# Editing a minibinder against a GGDEF domain-containing protein

The starting design is a 68-residue minibinder that lays two helices across a largely helical surface of its target, a GGDEF domain-containing protein.

Target sequence: MPIREELEEEDRRVRQLRIAVHLALSVIGQTNMSLPQAQEMVAATRSMALRLFPGKELAFDLIYLPRFRRLLAERFDDSRPILSG

Starting binder: MSFAEWAEEPAPPEQLESFRRHNAEFLRLLDRELEAGGFSEAERAEVVDDLRPEFERLIERAEEAEAQ

On helix 1, Phe26, Leu29 and Leu30 gather around target Leu23. Phe39, in the connecting loop, lies against target Arg12, Arg15, Gln16 and Ile19, while helix 2 runs over target Ala44 and Met48. All structures and outcomes here are computed, not measured.

Each variant is compared with the parent, the best design so far. Residues belong to the binder unless marked as the target's.

## Leu29 to Val and Glu33 to Asp

Do these edits leave binding unchanged? No, predicted binding falls sharply. In the parent, Leu29 rests on target Leu23, and Glu33 grazes target Ile19 and Leu23. Both helix 1 side chains become shorter, and the variant has no reliable placement. Lost reach or a less stable helix could be responsible.

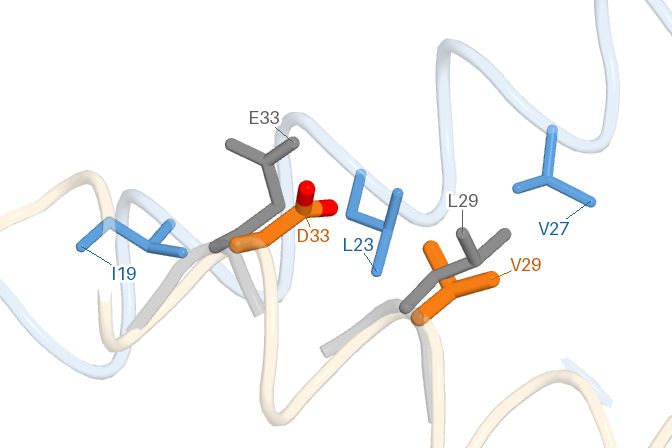
Leu29 to Val and Glu33 to Asp overlaid on the parent's pose, with old side chains gray, new ones orange, and target Ile19, Leu23 and Val27 blue. Here and below, any dashes link polar atoms that lie close in one sampled model; the description keeps to bonds found in a majority of the models.

## Phe19 to Leu and Leu51 to Val

Which way does binding move in this variant? Steeply downward, by prediction. Phe19 on helix 1 covers target Pro36 and Gln37, and Leu51 on helix 2 meets target Ala44 and Met48. The replacements are still hydrophobic, yet no convincing complex emerges, which suggests that size matters at one or both sites.

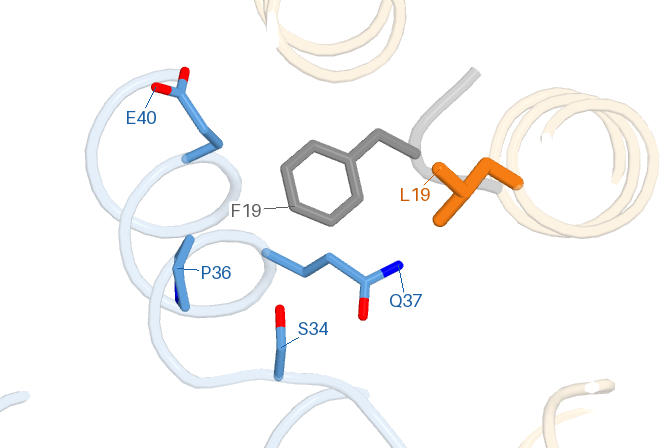
Phe19 to Leu beside target Pro36, Gln37 and Glu40.

## Glu43 to Asp and Val47 to Met

Is this variant predicted to strengthen or weaken binding? Neither; predicted binding stays about the same. On helix 2, Asp43 skims target Arg12 and Gln16 just as glutamate does. Met47 keeps valine's contact with target Gln16 and also reaches target Met48. An added contact need not bring a net gain, and the parent stays.

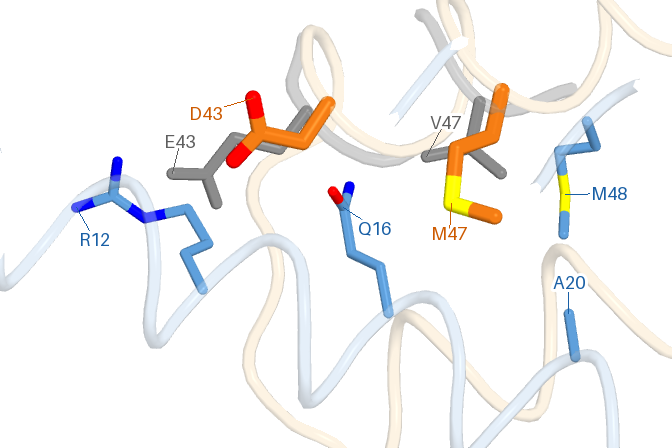
Glu43 to Asp and Val47 to Met near target Arg12, Gln16 and Met48.

## Leu51 to Met and Pro53 to Glu

Are these edits expected to enhance or reduce affinity? They are expected to enhance it greatly. Met51 retains leucine's contacts with target Ala44 and Met48 and adds target Thr45, perhaps because its longer, flexible chain fits more closely. Pro53 has no lasting contact, and Glu53 only brushes target Arg51, but removing a proline may steady helix 2. Either edit could drive the gain, and both enter the parent.

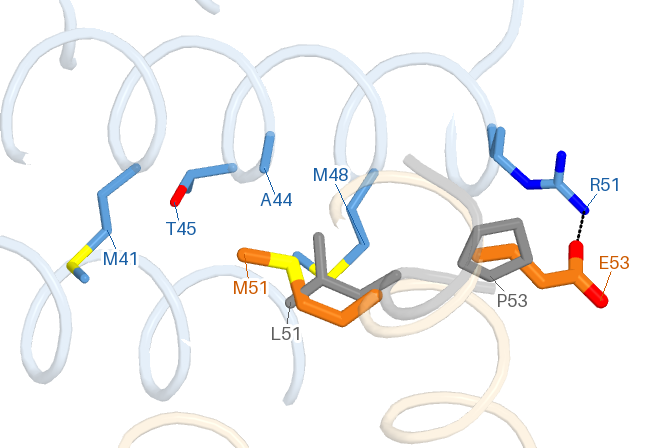
Leu51 to Met and Pro53 to Glu with target Ala44, Thr45, Met48 and Arg51.

## Met51 to Glu and Glu54 to Gly

Keep or toss, as far as binding goes? Toss; predicted binding is far worse. Met51 sits against target Ala44, Thr45 and Met48, and Glu54 against target Ala44 and Ser47. The variant cannot be placed with confidence. Burying a charge on a mostly nonpolar patch is probably costly, while glycine removes a contacting side chain and tends to loosen a helix.

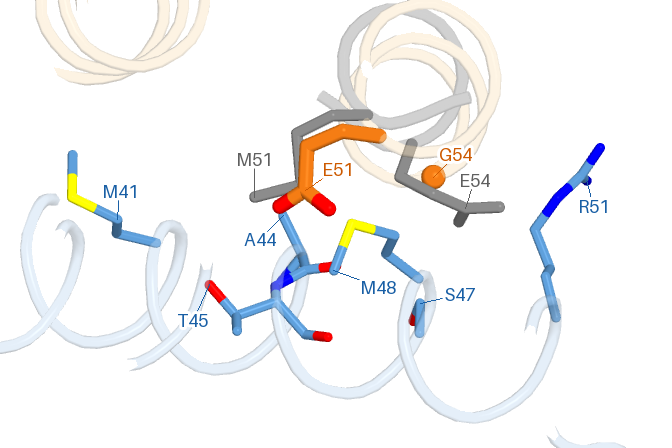
Met51 to Glu and Glu54 to Gly overlaid on the parent's pose near target Ala44, Ser47 and Met48.

## Phe26 to Ile and Leu29 to Glu

Is binding unchanged by this pair? No, it is predicted to drop a long way. Phe26 spans target Leu23, Ala24, Val27 and Met41, and Leu29 also covers target Leu23. The variant finds no dependable position. Isoleucine likely cannot match the ring's spread, and glutamate is a poor partner for leucine.

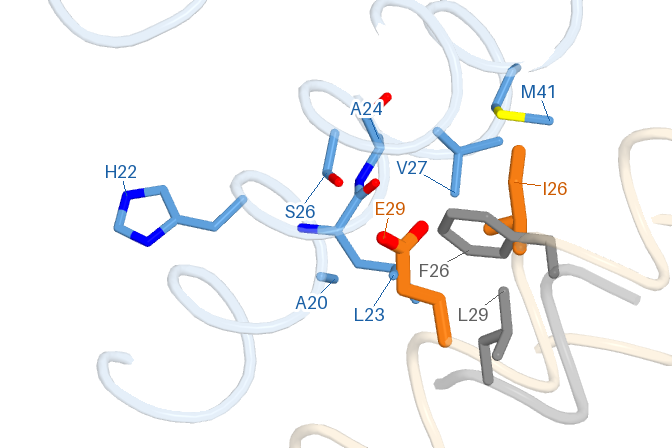
Phe26 to Ile and Leu29 to Glu overlaid on the parent's pose near target Leu23, Val27 and Met41.

## Asn23 to Asp and Leu29 to Phe

In which direction does binding shift, if at all? Downward: modelled binding deteriorates. In this parent, Asn23 on helix 1 hydrogen-bonds to target Gln37 and Glu40. Asp23 keeps the first bond but sets a negative charge beside target Glu40. Phe29 meets target Leu23 as leucine does, and Phe3 loses target Ala43. Repulsion is a plausible cause, though the edits are not separated.

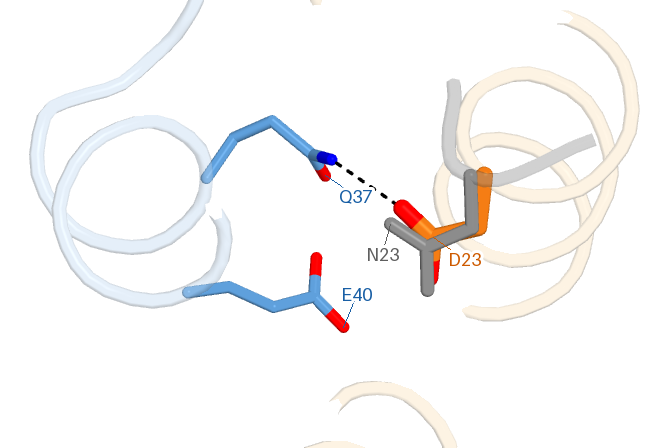
Asn23 to Asp beside target Gln37 and Glu40.

## Phe3 to Met and Phe39 to Ile

Are these edits predicted to strengthen or weaken binding? They are predicted to weaken it severely. Phe3, in the N-terminal loop, lies on target Val42, Ala43, Arg46 and Leu65; Phe39 lies on target Arg12, Arg15, Gln16 and Ile19. Without the rings, no clear binding arrangement appears. Flat aromatic faces pack well along arginine side chains, so either ring may anchor its loop.

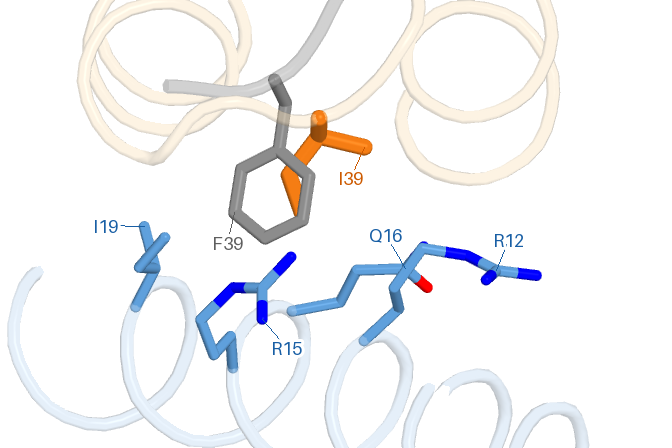
Phe39 to Ile among target Arg12, Arg15, Gln16 and Ile19.

## Val47 to Glu and Met51 to Ala

Should this pair enhance or reduce affinity? A large reduction is expected. The parent's Val47 touches target Gln16 and Met48, next to Met51 on target Ala44, Thr45 and Met48. The variant's placement is uncertain, but alanine presumably leaves a gap, while glutamate brings charge to the same hydrophobic patch.

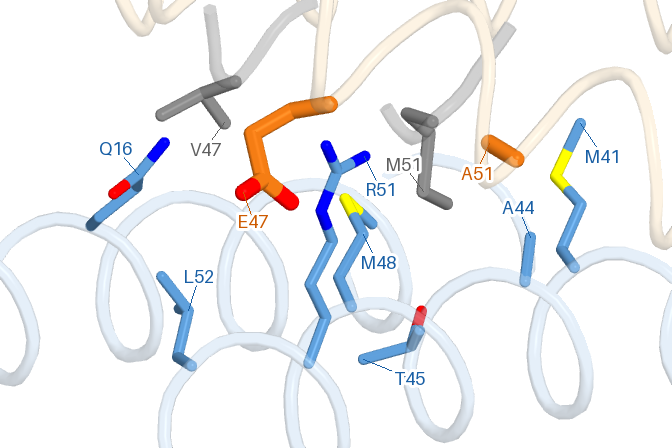
Val47 to Glu and Met51 to Ala near target Gln16, Ala44, Thr45 and Met48.

## Leu30 to Trp and Glu54 to Gln

Is this a variant to keep or to toss? Toss; computed binding worsens greatly. Leu30 fits against target Ala20 and Leu23, and Glu54 against target Ala44 and Ser47. No trustworthy complex results. Tryptophan may be too bulky for leucine's space, although the lost charge at position 54 could contribute.

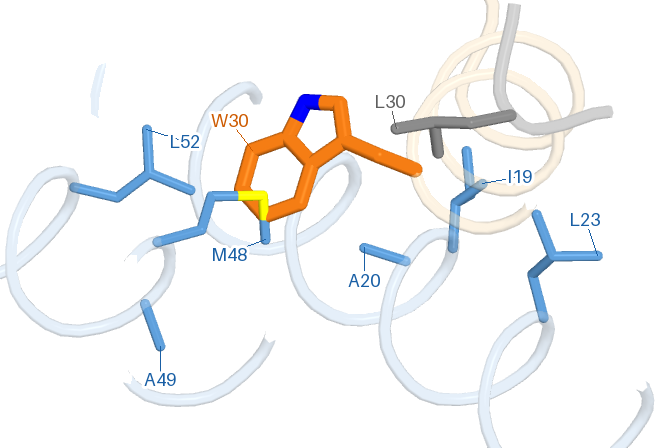
Leu30 to Trp overlaid on the parent's pose near target Ala20, Leu23 and Met48.

## His22 to Ile and Asp50 to Met

Does this pair leave binding unchanged? No, predicted binding goes up. Ile22 on helix 1 keeps histidine's contact with target Gln37 and adds target Met33. Met50 on helix 2 gives up aspartate's salt bridge to target Arg51 but lies along target Met48, Arg51 and Leu52. Elsewhere, Arg57 gains a hydrogen bond to target Ser47, Glu43 meets target Arg12, and Leu58 meets target Ala43. Wider hydrophobic coverage may outweigh the lost bridge. Both edits carry forward.

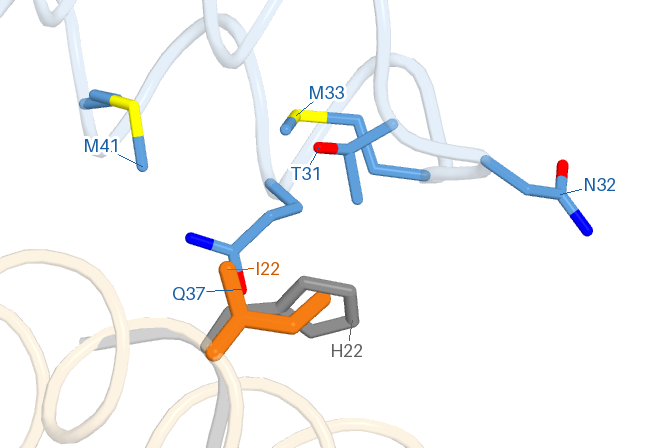
His22 to Ile near target Met33, Gln37 and Met41.

## Leu58 to Arg and Ala62 to Ile

Which direction does binding take here? Upward: predicted binding improves. Leu58, late in helix 2, touches target Glu40, Ala43 and Ala44. Arg58 still covers both alanines and forms a salt bridge with the glutamate. Ile62 also reaches target Glu40, whereas Ala62 has no steady partner.

Ala11 now settles on target Pro36 and Glu40, adding a backbone hydrogen bond to the latter. Meanwhile Phe19 loses target Pro36, Ile22 loses target Gln37, and Asn23 loses its bond to target Glu40. Better charge pairing and packing around that glutamate may explain the net gain. Both edits join the parent.

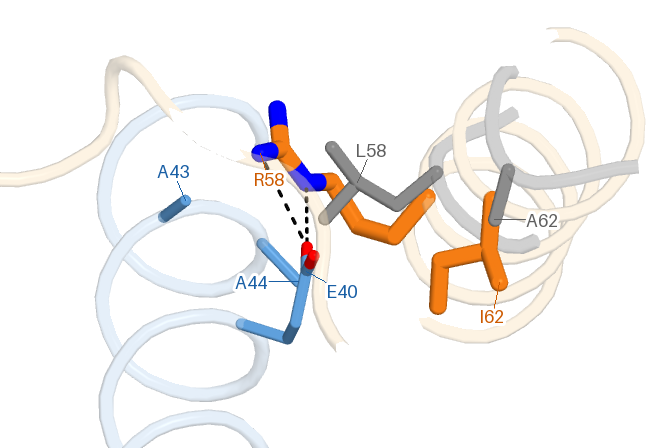
Leu58 to Arg and Ala62 to Ile with target Glu40, Ala43 and Ala44.

## Met50 to Ile and Glu53 to Ala

Is this variant predicted to bind more strongly or more weakly? It is predicted to bind more weakly. In this parent, Met50 contacts target Arg51 and Leu52, and Glu53 forms a salt bridge with that arginine. Ile50 trades target Leu52 for target Met48, and Ala53 makes no stable contact. Packing of Glu54 against target Arg51 and of Ala11 against target Glu40 also disappears. A looser hold on the arginine is one likely explanation.

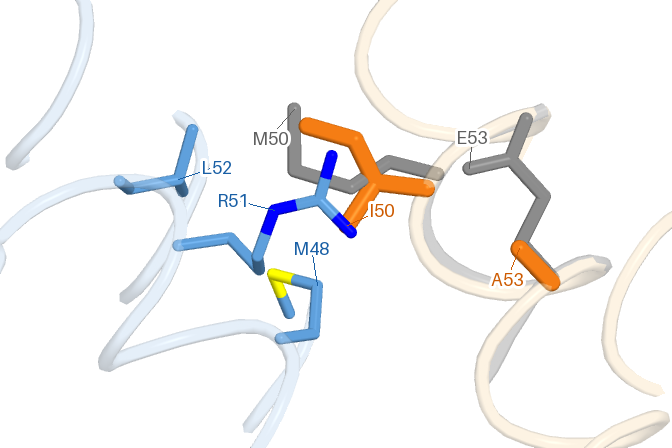
Met50 to Ile and Glu53 to Ala near target Met48, Arg51 and Leu52.

## Phe19 to Trp and Asn23 to Ser

Is this pair expected to be affinity-enhancing or affinity-reducing? It is expected to be reducing. Trp19 keeps phenylalanine's contacts with target Gln37 and Glu40 and adds target Met41, which Asn23 grazes and Ser23 does not. Arg58 comes off target Ala43 and Ala44, and Glu54 stops resting on target Arg51. The larger ring may gain its contact by unsettling helix 2, though serine could share the blame.

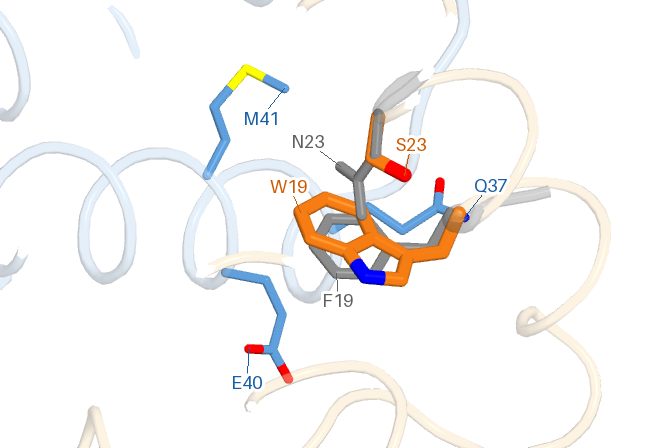
Phe19 to Trp and Asn23 to Ser beside target Gln37, Glu40 and Met41.

## Ala11 to Lys and Met51 to Ser

For binding, are these edits kept or tossed? Tossed; predicted binding worsens. In the N-terminal loop, Lys11 preserves the backbone hydrogen bond to target Glu40 and swaps target Pro36 for target Gln39. Nearby contacts rearrange, with Pro13 gaining target Gln37 and Gln15 losing its bond to target Ser34. Ser51 only skims target Met48, giving up methionine's hold on target Ala44 and Thr45. That lost packing is a likely cost, as with other small residues here.

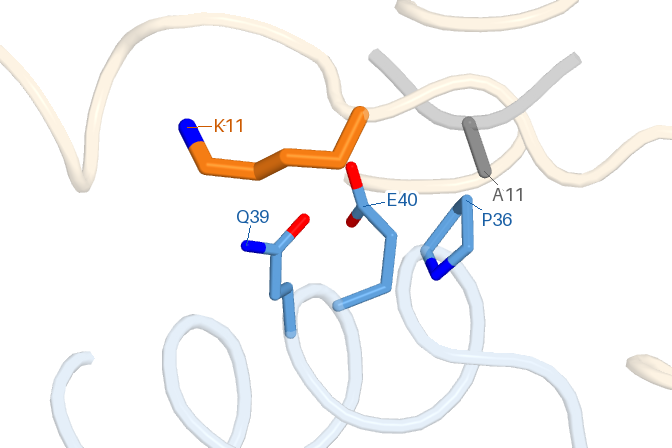
Ala11 to Lys near target Pro36, Gln39 and Glu40.

## Leu29 to Trp and Leu30 to Val

Does binding stay the same with these edits? No, modelled binding goes down. Both leucines touch target Leu23, as do their replacements. Trp29 adds target Val27, but Val30 no longer reaches target Ala20. Although contacts appear elsewhere, Ala11 lets go of target Pro36 and Glu40. Extra bulk at position 29 seemingly does not make up for these losses.

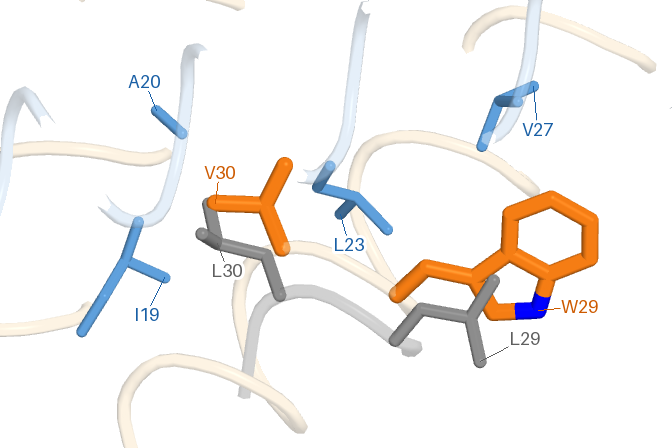
Leu29 to Trp and Leu30 to Val with target Ala20, Leu23 and Val27.

## Glu54 to Gln and Ile62 to Lys

Which way, if any, does binding change? Downward: predicted binding deteriorates. Glu54 now lies against target Ala44, Ser47, Met48 and Arg51, with a salt bridge to the arginine. Neutral Gln54 retains only target Ser47 and Met48. Lys62 keeps isoleucine's contact with target Glu40 and adds a salt bridge, but Ala11 loses target Pro36 and Glu40. The new bridge apparently fails to repay what is lost.

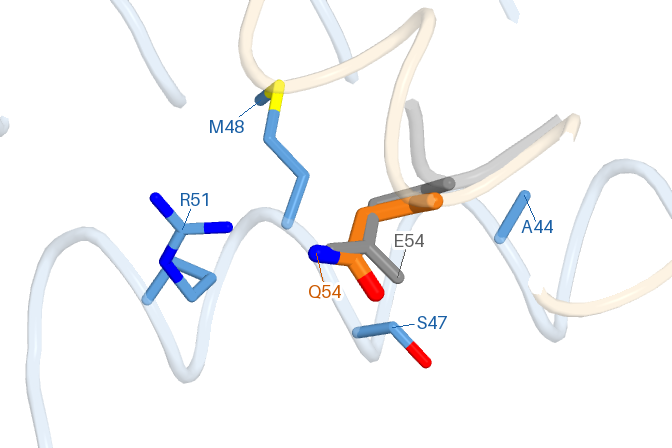
Glu54 to Gln beside target Ala44, Ser47, Met48 and Arg51.

## The resulting design and what the target wants

The best design carries His22 to Ile, Asp50 to Met, Leu51 to Met, Pro53 to Glu, Leu58 to Arg and Ala62 to Ile. It is predicted to bind far better than the start, with a confidently modelled interface.

Final binder: MSFAEWAEEPAPPEQLESFRRINAEFLRLLDRELEAGGFSEAERAEVVDMMREEFERRIERIEEAEAQ

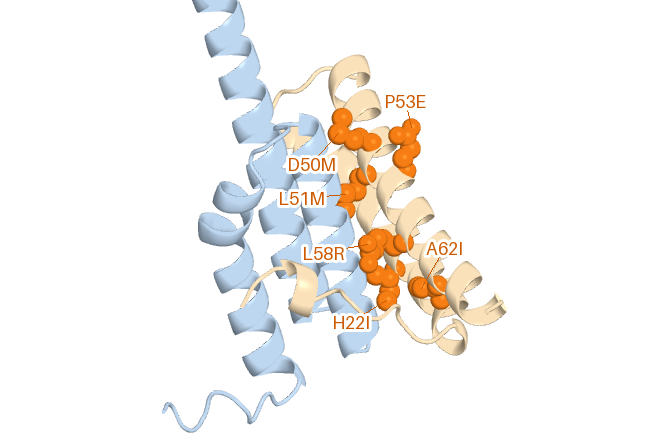
The final complex, with the target pale blue, the binder pale orange, and side chains that differ from the start as orange spheres.

Because the edits come in pairs, preferences at single positions are inferences. The predictions favor a closely fitted hydrophobic center: Phe26, Leu29 and Leu30 around target Leu23, and the long, flexible Met51 on target Ala44, Thr45 and Met48. They also favor retaining phenylalanine at positions 3, 19 and 39, and extending nonpolar coverage to target Met33 and Leu52 through Ile22 and Met50.

Around that center, they favor complementary charge. Glutamates at positions 53 and 54 face target Arg51, while Arg58 pairs with target Glu40, which Ile62 and Ala11 help enclose.

They disfavor small or charged residues at position 51, an acid at position 23 beside target Glu40, loss of the glutamates facing target Arg51, and either shrinking or enlarging the side chains at positions 19, 29 and 30.